Mutating a nanobody against a bacterial Bro-N domain-containing protein

Our target was a bacterial Bro-N domain-containing protein: MSSDTKISIRFFDDREVRAVWDEKNAKWWFSALDIVAVLRDQSDYTKNRNYWKYLKAKFKKETNQVVSGTTQLKLMAADGKKYKSDMLDCEGVIALGKEFPSKKANRFIEWFTYSPESIDGKK

Our starting binder was this nanobody, numbered sequentially along its chain: QVQLVESGGGSVQAGGSLRLSCAASGSTSSILLMAWFRQAPGKGREGVAVIGDGTAYADAVKGRFTISQDNAKNTLYLQMNSLKPEDTAMYYCAAAVKDRYRYSPFSPERYDYWGQGTQVTVSS

Modelled complex:
């Protein structure tokens, strides 16, 4: 079942945006850490993980739409073990992007919204 | 197992063009990413261009190099235009089958399979 997981690796400004296909719900889930890395222009995994932890707490306290667009999926890490990773659906990604008041975030939202791979959920 | 064989390297004067090819065989349907790396003498192996369901480029080659592949991902290409002496290196084709998402797509540790390389020499 989960061994046939479809993965799509896309790029914005030369940074990876990883998507995982959810066959049951017919939708793409996007790595929250990848989105944070893009929006912050930050490549350090630990810094991005810590910032995302902060954002999750903030959004939960504020009842932000990002929270309702979040799920967890198991992804393989560099050590070969699978760990639960926070994933965002399309609405969650857009909502997260809107929390960053920058030209880069606006370009990202536009790219994400109108990219064929992002908009139509290509199979 | 995936096998990768590069071709198309050679010598060219600065400002010239070359087209590299990488023939992939074996379990190619499992490939998540393909990339070109290069290594100049005495230097580390550095990522040049990456392709998945989109492309990304190192700053040094952006606008000059174009990565592409066929629909079956059996052949990877690197079109190199406006070549500079600094582009002189051994060029390697790489493929990622395992999901090592914590490593950068431009990092050698992301990739599982490698070709033997093809030499590109750019003279002034």
């Amino acid at each position: 079942m989960s061994s046939d997981t479809k993965i799509s690796i896309r790029f914005f400004d030369d940074r990876e945006v990883r998507a995982v296909w959810d066959e049951k719900n017919a939708k793409w889930w996007f790595s929250a850490l990848d989105i944070v890395a893009v929006l912050r222009d930050q490549s350090d995994y630990t810094k991005n993980r810590n910032y995302w932890k902060y954002l999750k707490a903030k959004f939960k306290k504020e009842t932000n739409q990002v929270v309702s667009g979040t799920t967890q999926l198991k992804l393989m890490a560099a050590d070969g073990k699978k760990y639960k990773s926070d994933m965002l659906d399309c609405e969650g990604v857009i909502a997260l992007g809107k929390e960053f008041p920058s030209k880069k975030a606006n370009r990202f939202i536009e790219w994400f919204t109108y990219s064929p791979e992002s908009i139509d959920g290509k199979k | 197992q995936v096998q990768l064989v590069e071709s198309g390297g050679g010598s060219v004067q600065a400002g010239g063009s070359l087209r590299l090819s990488c023939a992939a065989s074996g379990s190619t349907s499992s490939i998540l990413l393909m990339a070109w790396f290069r290594q100049a003498p005495g230097k580390g192996r550095e990522g040049v261009a990456v392709i998945g369901d989109g492309t990304a480029y190192a700053d040094a080659v952006k606008g000059r190099f174009t990565i592409s592949q066929d629909n079956a991902k059996n052949t990877l290409y690197l079109q190199m235009n406006s070549l500079k002496p600094e582009d002189t290196a051994m060029y390697y084709c790489a493929a990622a089958v395992k999901d090592r998402y914590r490593y950068s797509p431009f990092s050698p540790e992301r990739y599982d399979y490698w070709g033997q390389g093809t030499q590109v020499t750019v003279s002034s």

All the structures and binding effects here were predicted by computer, not measured.

We began with S30D in the binder's CDR1, where the serine had no lasting contact with the target. According to the prediction, this variant bound about as well as the start. The aspartate found no partner either, which probably explains why, and we kept serine.

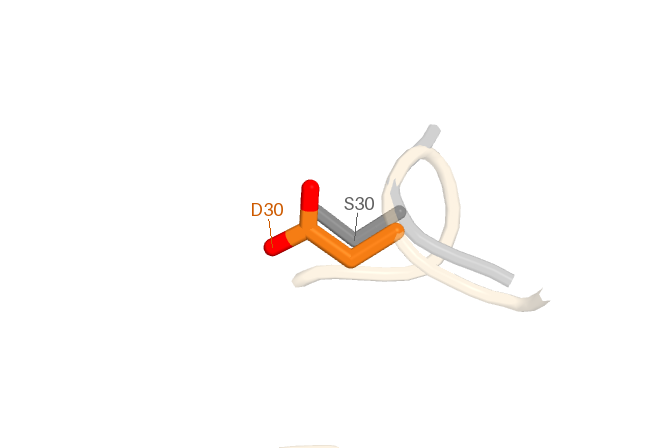
S30D, with the old side chain gray and the new orange; target residues, blue in the close-ups, are too distant to appear here. Here and below, any dashes link polar atoms that lie close in one sampled model; the text goes by what most predictions agree on, which may be fewer bonds.

Next came G52A in CDR2, at a glycine that grazed target I9 and F11. The computed outcome was essentially no change. Alanine packed against target I9, but binder L33 lost its hold on target I9 and F11, perhaps an even trade. The starting design stayed.

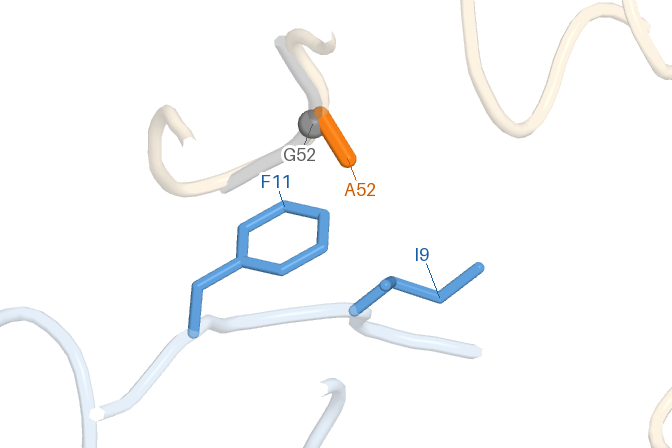
G52A beside target I9 and F11.

We then paired L33D in CDR1 with D53Q in CDR2. The leucine had rested on target I9 and F11, while the aspartate hydrogen-bonded to target S8 and, backbone to backbone, to I9. The pair was predicted to make a far looser binder and was dropped. No reliable binding arrangement emerged. A charge against hydrophobic residues could be costly, but we could not separate the two mutations.

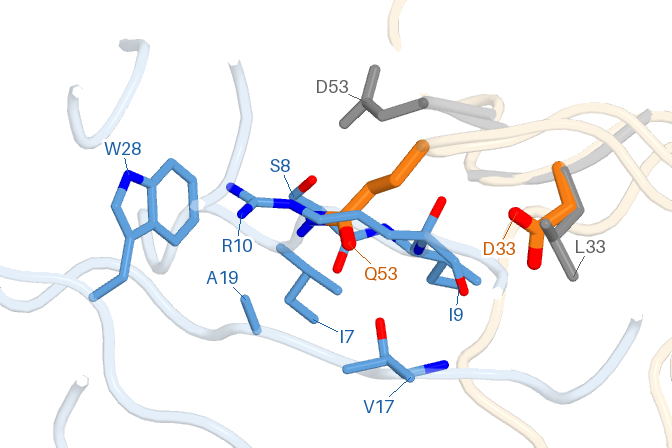
L33D and D53Q overlaid on the earlier pose, near target I7, S8, I9 and R10.

In CDR3 we tried D99L with Y103L. Binder D99 had touched target I7 and formed a salt bridge with target R18, while Y103 had no regular partner. Expected binding was on par with the start, which we kept. L99 lay against target I7, R18 and L75, and L103 against target A78, so added packing may have offset the lost salt bridge.

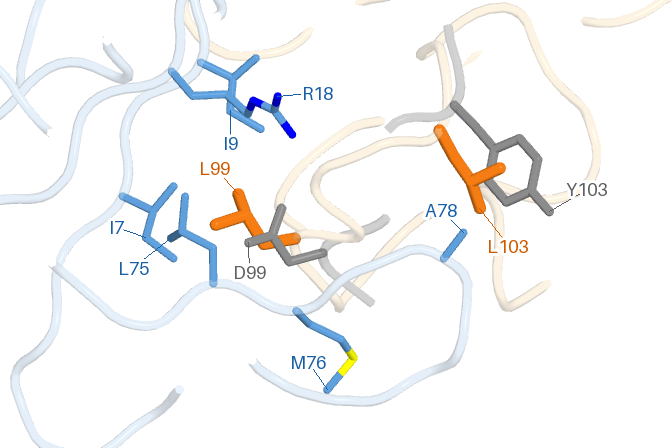
D99L and Y103L with target I7, R18, L75 and A78.

G52A then returned alongside R100F in CDR3. The glycine had only brushed target I9 and F11, and the arginine had no settled contact. Once both were introduced, the nanobody became a tighter binder in the model, and this became the best design so far. The binder shifted, with A52 on target I9 and F100 against target R18, V20 and L75, its backbone hydrogen-bonded to that of target M76. Since G52A alone had been neutral, the likely source of the gain was the aromatic ring covering a largely hydrophobic strand surface.

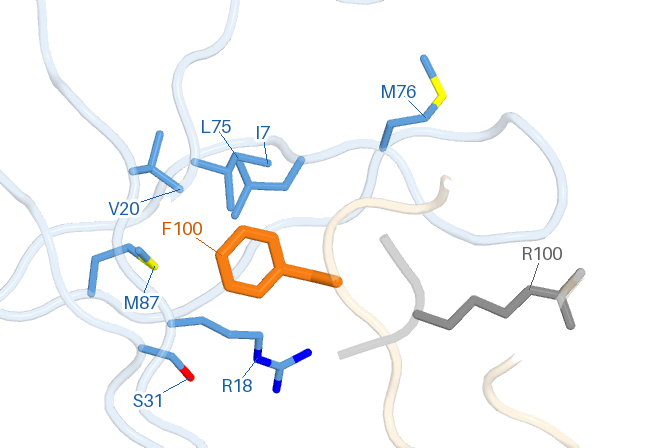
R100F, with the old binder overlaid on the new pose, near target R18, V20, L75 and M76.

Y57R changed a CDR2 tyrosine whose backbone hydrogen-bonded to target D14. The computed call was binding greatly weakened relative to the best design so far. The binder shifted and R57 held no stable contact. An opposite charge near target D14 was apparently no substitute for the tyrosine, which stayed.

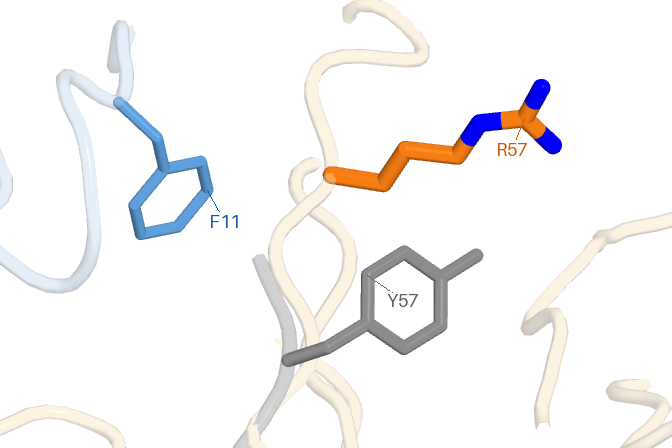
Y57R, with the old binder overlaid on the new pose, near target F11.

We next combined L32I in CDR1 with D53W. Binder L32 had touched target I7, and D53 had hydrogen bonds to target S8, I9 and R10. According to the prediction, this variant bound far worse, so we set it aside. I32 reached target I7 and I9. W53 kept the backbone pairing with target I9 and leaned on target R10 and P116, but lost the other hydrogen bonds. That loss may have outweighed the new packing, though L32I could share the blame.

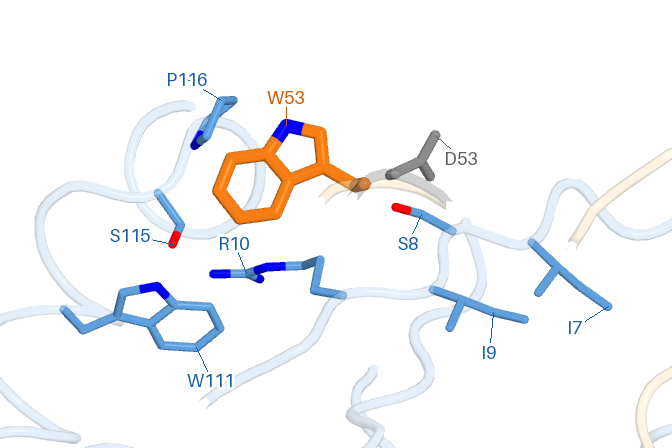
D53W with target S8, I9, R10 and P116.

A52M lengthened the side chain resting on target I9. The predicted outcome was a large loss of binding, and we kept alanine. The variant could not be placed with confidence. As glycine and alanine both fitted, there was probably room only for something small.

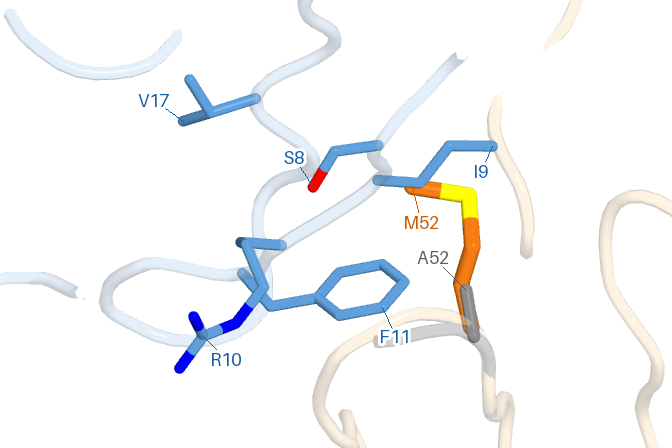
A52M overlaid on the earlier pose, near target I9, F11 and V17.

D53G removed the side chain from the residue bonded to target S8, I9 and R10. This likely made a much looser binder, by the calculation, and was rejected. G53 retained only the backbone pairing with target I9, and binder F100 lost its bond to target M76. The aspartate side chain thus seemed to help seat the whole binder.

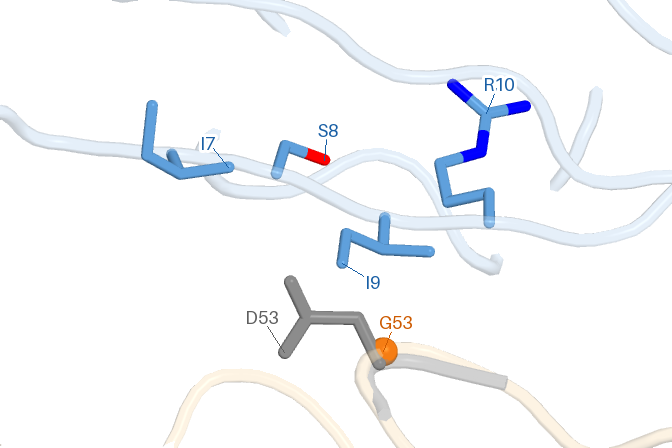
D53G beside target S8, I9 and R10.

G54L replaced the neighbouring CDR2 glycine, which lightly touched target I9 and F11. The variant was expected to show far weaker binding, so glycine stayed. No dependable complex was found. Leucine may have crowded the target, or the loop may need a backbone shape that favors glycine.

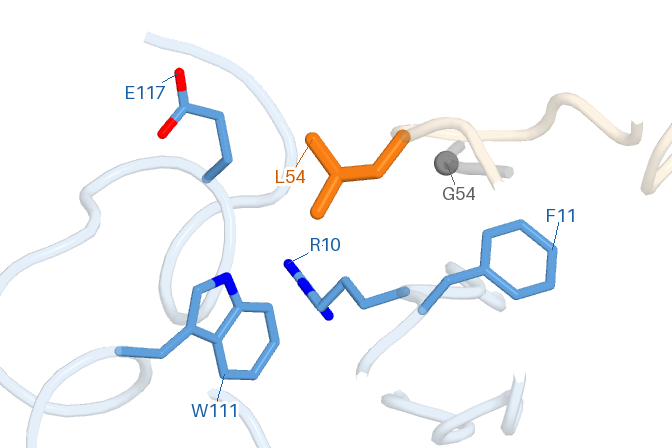
G54L with target R10, F11, W111 and E117.

D112R reversed a charge in CDR3, at a residue with no persistent target contact. With it introduced, the nanobody became a tighter binder in the prediction, and we carried it forward. R112 only grazed target A78, but binder K98 now met target I7, and binder D99 left I7 for target A77 and a backbone hydrogen bond to target R18. The benefit may have come indirectly, through a resettled loop.

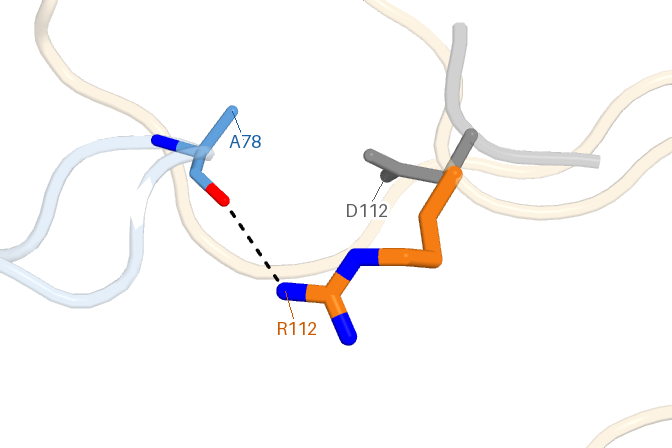
D112R beside target A78.

Y57E revisited the tyrosine whose backbone bonded to target D14. The modelled verdict was weakened binding relative to the best design so far, and we kept tyrosine. The bond disappeared, and glutamate sat near the like charge of target D14. Repulsion may have contributed, but arginine had also hurt, suggesting that tyrosine helps position this backbone.

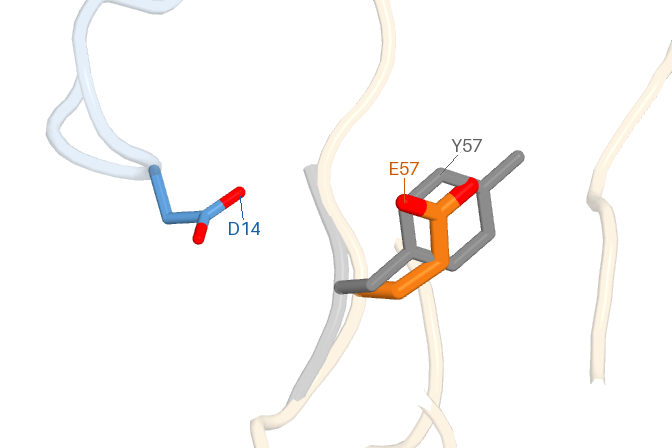
Y57E beside target D14.

We then made A52G together with R102M in CDR3. The alanine had packed against target I9, and the arginine against Y45 on a target helix. The prediction had this variant binding worse, and we discarded it. G52 only skimmed target I9 and F11, binder L33 returned to both, and M102 lost target Y45. Because glycine and alanine had earlier been interchangeable, R102M was the likelier cause, though it was not tested alone.

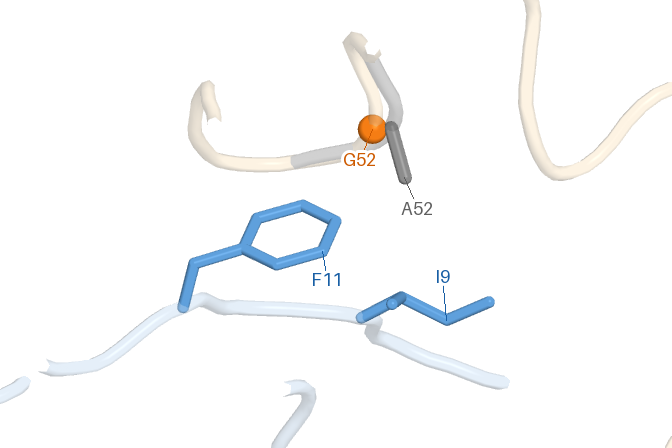
A52G with target I9 and F11.

F100R restored arginine where phenylalanine had contacted target I7, R18, V20 and L75 and paired with the backbone of target M76. The computed outcome for binding was a loss, so phenylalanine stayed. R100 merely brushed target A78, and binder D99 lost its hydrogen bonds to target R18 and A78. This single reversal supported the idea that the ring anchors CDR3.

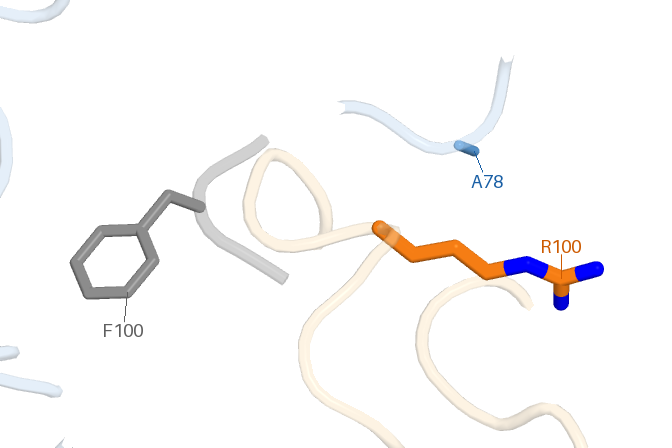
F100R, with the old binder overlaid on the new pose, near target A78.

T55S trimmed a CDR2 threonine in glancing contact with target F11. It likely left the binder neither tighter nor looser, going by the model, and we kept threonine. Serine touched target F11 just as lightly, so the methyl group seemed to matter little.

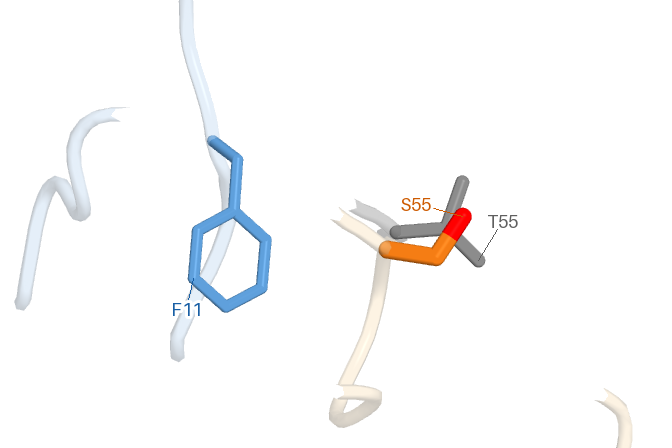
T55S beside target F11.

Next we paired D53S with F100Y. Binder D53 had bonded to target S8 and I9, lain against R10 and formed a salt bridge with target K123, while F100 covered the patch around target L75. The variant was expected to bind far more weakly and was dropped. It gave no trustworthy arrangement, so contacts could not explain the result. Losing aspartate again was a plausible cause, but the added tyrosine hydroxyl might also have hurt.

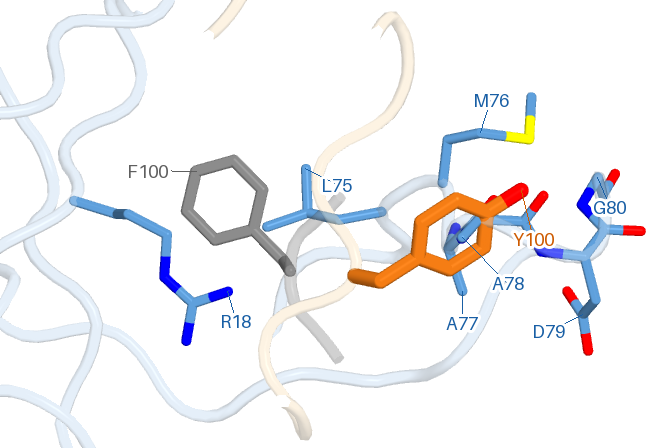
F100Y overlaid on the earlier pose, near target R18, L75 and M76.

K98P replaced a CDR3 lysine that touched target I7 and hydrogen-bonded to the backbone of target S3. Once proline was in, the nanobody became a tighter binder by prediction, and we kept it. P98 held on to target I7 without the bond to S3, and binder F100 now also reached target M87. Proline restricts the backbone and may have steadied the loop in a useful shape.

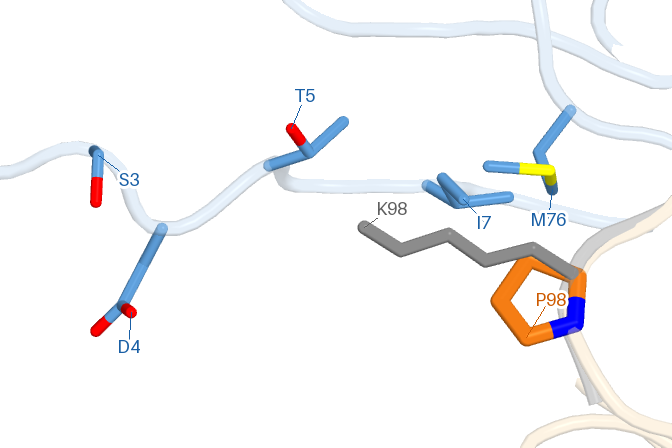
K98P with target S3, I7 and M76.

The overall best design carried G52A, K98P, R100F and D112R, and was predicted to bind far better than the start, with a confidently modelled interface: QVQLVESGGGSVQAGGSLRLSCAASGSTSSILLMAWFRQAPGKGREGVAVIADGTAYADAVKGRFTISQDNAKNTLYLQMNSLKPEDTAMYYCAAAVPDFYRYSPFSPERYRYWGQGTQVTVSS

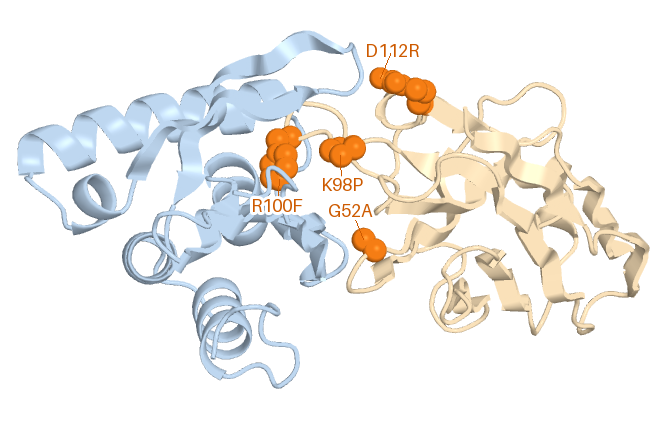
The final complex, with the target pale blue, the binder pale orange and the side chains that differ from the start as orange spheres.

So what does this target want? Along the target strand from I7 to F11, the predictions favor a close-fitting CDR2, with a small residue at binder position 52, a hydrogen-bonding aspartate at 53 and glycine at 54. Beside target D14, they favor tyrosine at 57.

In CDR3, they favor phenylalanine at 100 against target I7, R18, L75 and M87, supported by proline at 98 and by arginine at 112, which ended up bonded to the backbone of target A78. Binder R102 on target Y45 is probably worth keeping. Salt bridges from binder K62 to target D14 and from binder R110 to target E16 were present at both start and finish, though never tested.

The predictions argue against bulk at binder positions 52 and 54, replacing the aspartate at 53, either charge at 57, and giving up the ring at 100 for arginine.